# Side-chain changes in a nanobody against COX assembly mitochondrial protein

The target was COX assembly mitochondrial protein from Agaricomycetes.

Target sequence: MEDADLAQITAQPHMDTLSRREEDTLLKTTKAQALKDCDDLVKLFAECATGRTMSVAWACRKQHKDLQTCMYQYTSPENMEKVRAEYVRLRRQPIEP

Starting nanobody, numbered sequentially along the chain: QVQLVETGGGLVQPGGSLRLSCTASGFTIYVSYMHWVRQAPGKGLEWLSSISPLGGTTSYADSVKGRFTISRDNAKNTLYLQMNSLQPDDTAVYFCARIFGISPDIGFYYWGQGTQVTVSS

Every structure and outcome below was a computed prediction, plausible but not measured.

## Trial 1: L54M

L54M was predicted to destabilize the complex greatly. In the binder's CDR2, L54 had rested against target D40, L41 and L44, with its backbone hydrogen-bonded to D40. With methionine, the nanobody could not be placed reliably. Both residues are hydrophobic, so leucine's branched shape may have fitted this patch better than a longer, flexible chain.

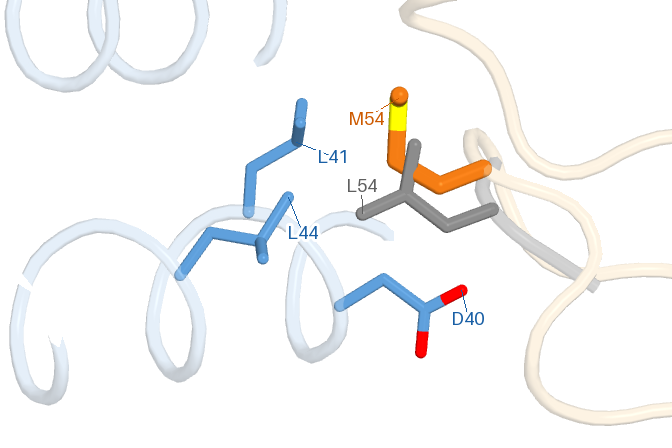
L54M near target D40, L41 and L44, with the old side chain gray, the new one orange and target residues blue. Each close-up shows one of several predicted models, with close polar atoms joined by dashes; some don't hold up in repeat predictions, and the text doesn't count them.

## Trial 2: P53H

P53H ranked far worse than the starting design, still the running best. This CDR2 proline had lain against target D40 and L41, and the variant had no dependable binding mode. Histidine's larger, polar ring probably lacked room so close to the helix.

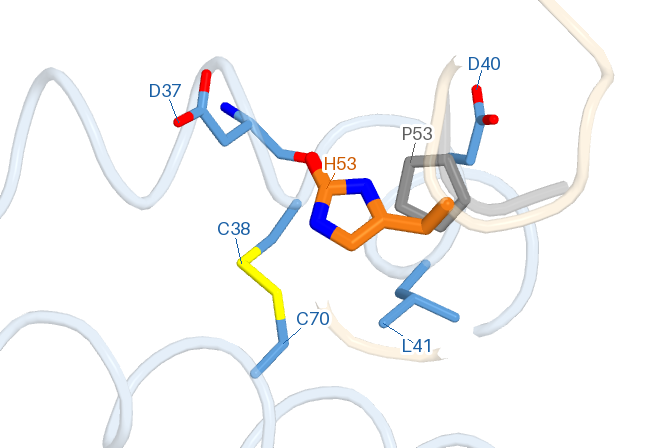
P53H with target D37, D40, L41 and C70.

## Trial 3: F100D

F100D was predicted to be very harmful. The CDR3 phenylalanine had covered target Q73 and Y74, whereas aspartate left the docking uncertain. The mutation probably removed useful aromatic packing and put a charge where shedding water would be costly.

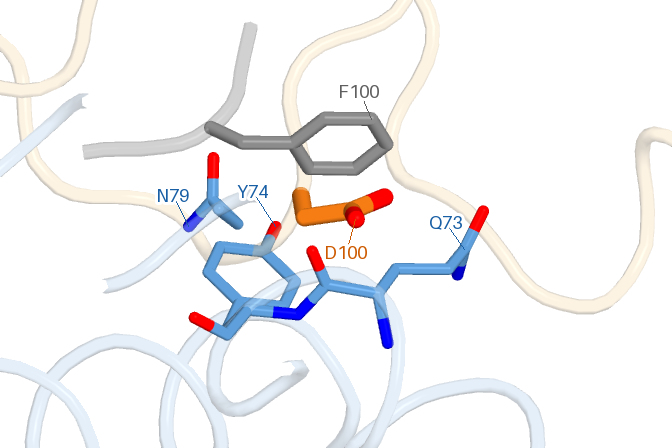
F100D overlaid on the earlier design's pose, beside target Q73, Y74 and N79.

## Trial 4: S52Y

With S52Y, the design ranked far worse. The small CDR2 serine had hydrogen-bonded to target D40, and no convincing complex emerged with tyrosine. Tyrosine also has a hydroxyl, but carries it beyond a rigid ring, probably too far out to keep that bond.

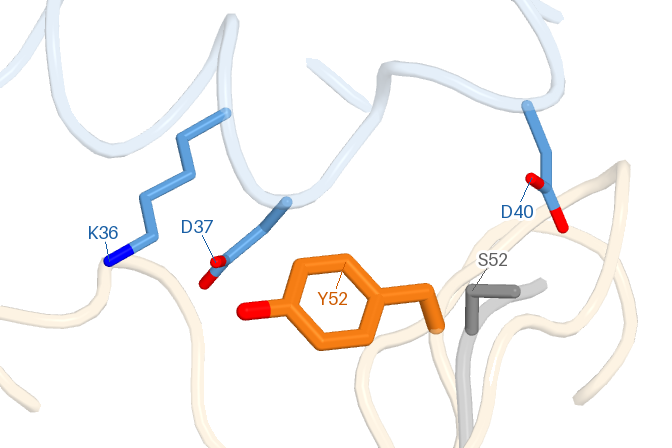
S52Y superimposed on the earlier design's pose, with target K36, D37 and D40.

## Trial 5: Y33R+L54G+G101R

Y33R+L54G+G101R was predicted to stabilize the complex and became the running best. In CDR1, Y33 had simply leaned on target D37. Arginine kept that contact, hydrogen-bonded to the D37 backbone and formed salt bridges with target D37 and D39.

Binder G54 only grazed target L41 and L44, and neighboring G55 lost its backbone bond to target D40. In CDR3, R101 hardly reached target Q33. Matching a positive charge to the acidic patch seemed the likeliest benefit, although the mutations were not separated.

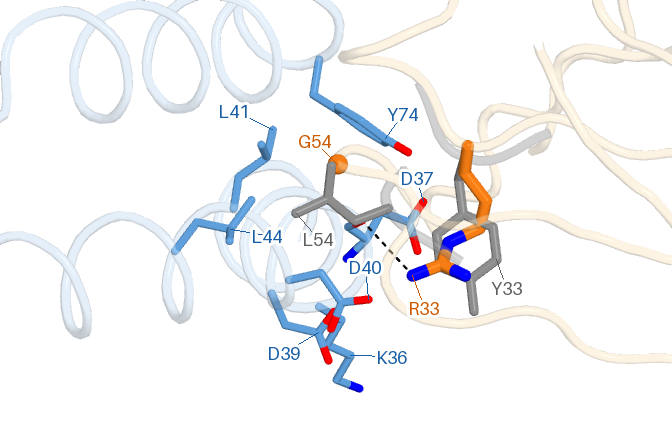
Y33R and L54G with target D37, D39, D40, L41 and L44.

## Trial 6: Y30R+S52R+G54L

Y30R+S52R+G54L ranked worse than the new running best. Binder R30, in CDR1, replaced tyrosine's packing on target D66 with a salt bridge. Binder R52 traded serine's hydrogen bond for salt bridges to target D39 and D40, while the leucine regained target L41 and L44.

However, binder R33 lost its bond to the target D37 backbone, and binder P53 lost contact with target D37 and C70. The new salt bridges may have come at the expense of close fit.

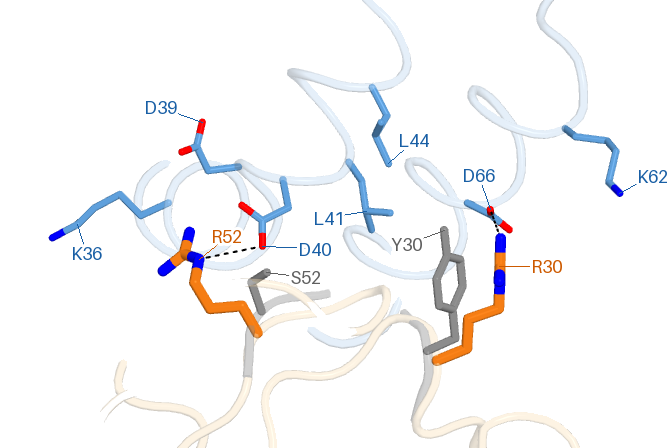
S52R and Y30R with target D39, D40, K62 and D66.

## Trial 7: F27W+G54D+I102V

F27W+G54D+I102V was predicted to be strongly destabilizing, and its pose was unreliable. Binder F27 had only brushed target Q73, while I102 in CDR3 had nestled against target T30 and V83. Valine may have shortened that reach, and aspartate at binder position 54 may have been repelled by target D40, but no single cause was isolated.

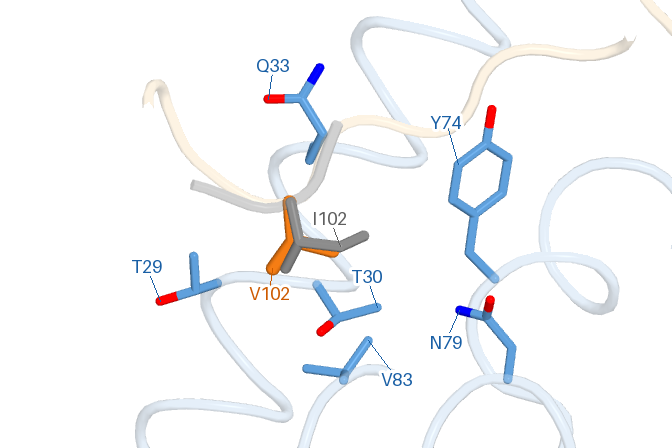
I102V among target T29, T30, Y74 and V83.

## Trial 8: R98N

R98N was predicted to be harmful. At the base of CDR3, arginine had made only glancing contact with target Q73, and asparagine made no lasting contact. Elsewhere, binder R33 lost its salt bridge to target D39, and binder S52 its packing on target D40. The arginine may therefore have helped position the binding loops.

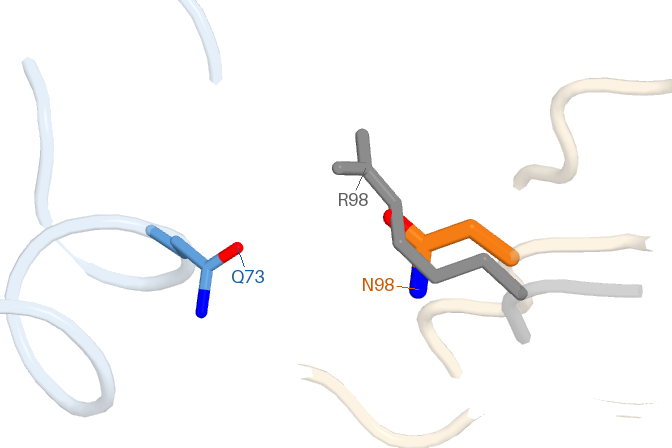
R98N beside target Q73.

## Trial 9: Y30G+I102L+I106F

The combination Y30G+I102L+I106F ranked far worse and gave no trustworthy placement. Binder Y30 had lain on target D66, binder I102 on target T30 and V83, and binder I106 on target E86, Y87 and L90. Removing an aromatic ring while reshaping the CDR3 side chains could have spoiled packing at any of these sites.

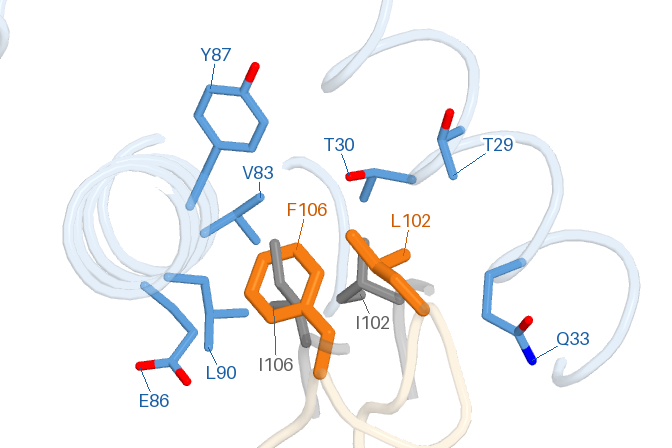
I106F and I102L with target T30, V83, E86, Y87 and L90.

## Trial 10: P53I+F100N+I102N

P53I+F100N+I102N was predicted to destabilize the complex severely, leaving the new contacts unresolved. The proline had touched target D37, L41 and C70, the phenylalanine target Q73 and Y74, and the isoleucine target T30 and V83. Polar asparagines probably replaced the nonpolar CDR3 surfaces poorly, though the bulkier CDR2 residue could also have contributed.

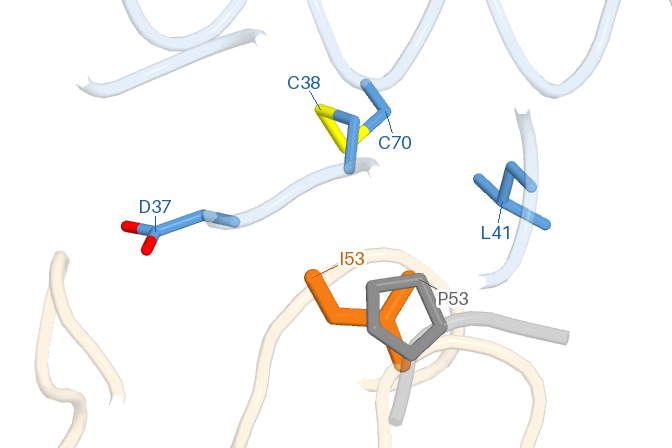
P53I near target D37, C38, L41 and C70.

## Trial 11: G54L

G54L was predicted to be helpful and was carried forward. Where glycine had offered almost nothing, leucine packed against target D40, L41 and L44, and the backbones of binder L54 and G55 again bonded to D40. Binder Y30 also gained a hydrogen bond to target D66. Covering the target's leucines apparently outweighed losses elsewhere, including the bond from binder R33 to the target D37 backbone.

Trial 6 had contained this same mutation, so its predicted harm lay with Y30R, S52R or both.

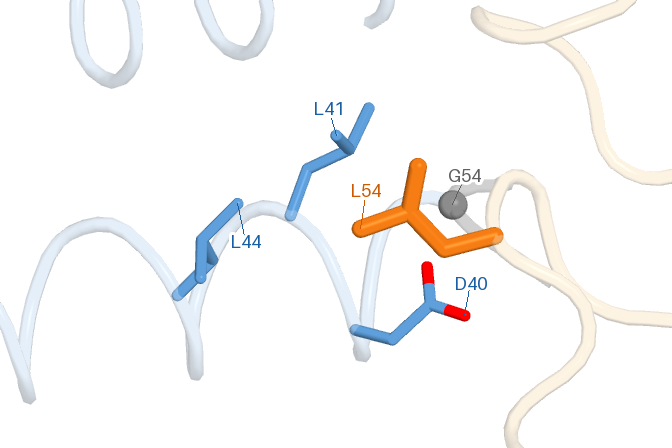
G54L with target D40, L41 and L44.

## Trial 12: S103T

S103T was predicted to be harmless, ranking about level with the running best, and was not kept. This CDR3 serine had no persistent target contact, and threonine merely skimmed target T29. An extra methyl group at the rim probably buried too little surface to matter.

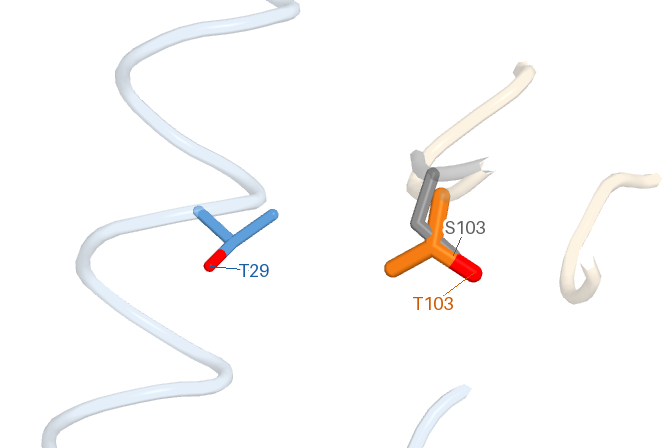
S103T beside target T29.

## Trial 13: S32R+L54N+F108M

S32R+L54N+F108M ranked far worse, with no credible docked arrangement. Binder S32 had hydrogen-bonded to target Q73, binder L54 had covered target L41 and L44, and binder F108 had met target K82 and V83. Crowding by arginine, a polar amide on the leucine patch and loss of the aromatic ring were all possible causes.

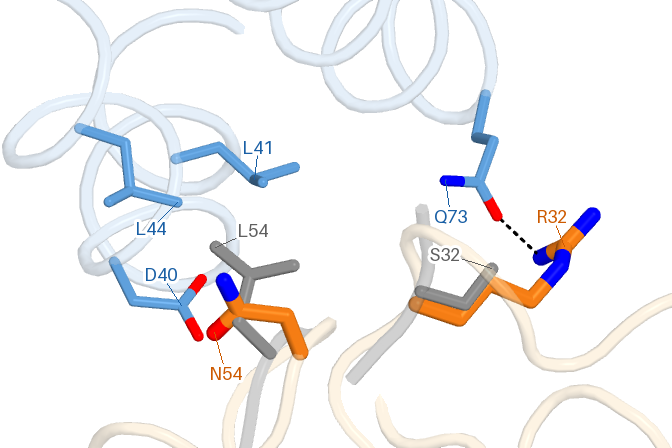
L54N and S32R with target D40, L41, L44 and Q73.

## Trial 14: I29F

I29F ranked better and joined the running best. Neither residue at this CDR1 position touched the target steadily, so direct contacts did not explain the gain. Nearby, binder V31 gained packing on target L41, and binder R33 recovered its bond to the target D37 backbone. Phenylalanine may have supported the loop from within the nanobody.

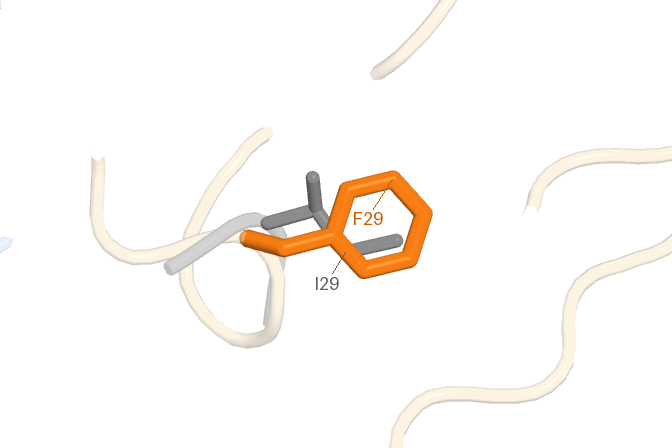
I29F, with no target residue close enough to be drawn.

## Trial 15: G56R

G56R left the ranking essentially unchanged and was not adopted. Arginine preserved this CDR2 position's backbone hydrogen bond to target D40 and added packing against target D40 and L44. The cost of ordering a long, flexible side chain may have offset the added contact.

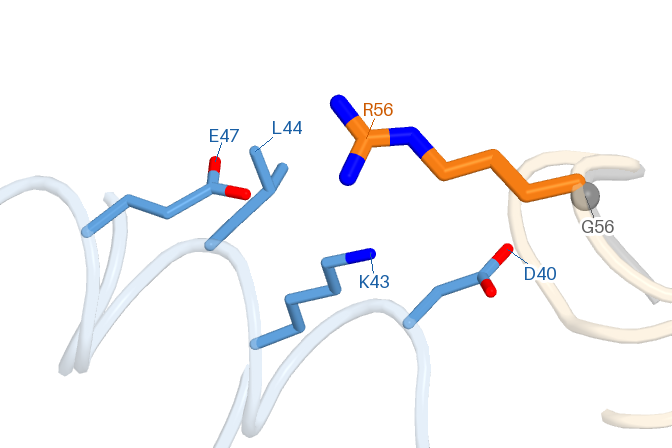
G56R near target D40, K43, L44 and E47.

## Trial 16: V31I+D105Y+F108R

V31I+D105Y+F108R was predicted to destabilize the complex. Binder I31 kept valine's contacts with target L41, D66, T69 and C70, adding packing and a backbone bond to target Q73. Binder Y105, like the aspartate before it, stayed at the fringe near target L90.

Binder R108 lost phenylalanine's packing on target V83 and E86 and brought a positive charge close to target K82. That made F108R the likeliest culprit, though it was not tested alone.

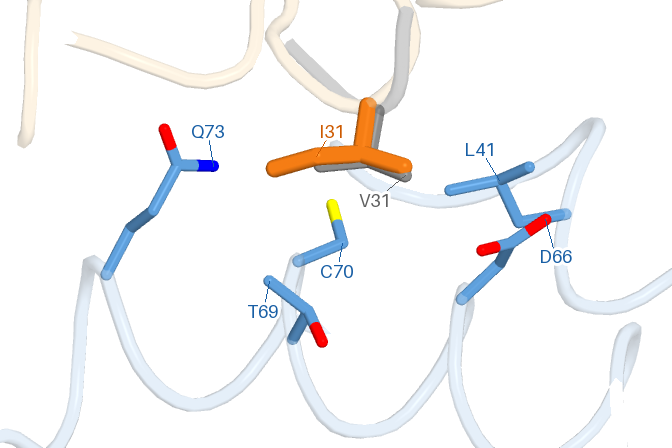
V31I among target L41, D66, T69, C70 and Q73.

## Trial 17: P53S

P53S ranked about the same, so the running best kept its proline. Serine only lightly touched target D40 and L41, where proline had packed, and binder R33 lost its bond to the target D37 backbone. Set beside P53H, this suggested that small size mattered more here than the proline ring.

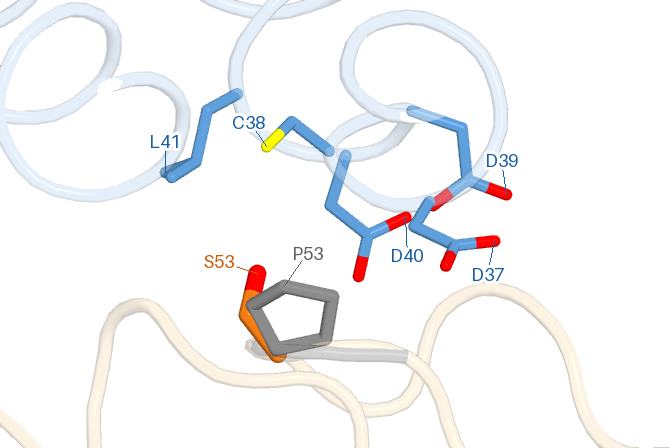
P53S with target D37, D40 and L41.

## The final design: I29F+Y33R+G101R

The best design overall came from trial 14. It ranked far better than the start, and its interface was predicted with confidence.

Final sequence: QVQLVETGGGLVQPGGSLRLSCTASGFTFYVSRMHWVRQAPGKGLEWLSSISPLGGTTSYADSVKGRFTISRDNAKNTLYLQMNSLQPDDTAVYFCARIFRISPDIGFYYWGQGTQVTVSS

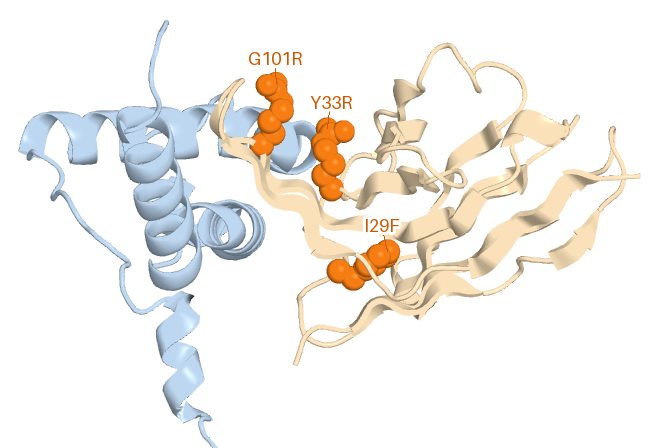
The whole final complex, with the target pale blue, the binder pale orange and the side chains that differ from the start as orange spheres.

## What this target wants from a binder

Along the target's acidic helix, the predictions favored designs with arginine at binder position 33, paired with target D37 and D39, although its effect was never separated from that of G101R. In CDR2 they favored small residues at 52 and 53, leucine at 54 against target L41 and L44, and a backbone at 54 to 56 able to bond to target D40.

In CDR1, the best design placed Y30 on target D66, V31 between target L41 and C70, and S32 at target Q73, with F29 apparently helping indirectly. In CDR3 it used aromatic F100 on target Q73 and Y74, nonpolar I102 on target T29, T30 and V83, and I106 and F108 along the target helix from K82 to L90. Binder R98 and Y110 added hydrogen bonds to target Q73 and K82, respectively.

The predictions argued against bulk at binder positions 52 and 53, methionine at 54, asparagine at 98 and aspartate at 100. Combined mutations also cast doubt on polar residues at 54, reshaping I102 and placing positive charge near target K82. Extra salt bridges or packing did not reliably improve the ranking, so the predictions favored adding charge only where the surrounding fit could be preserved.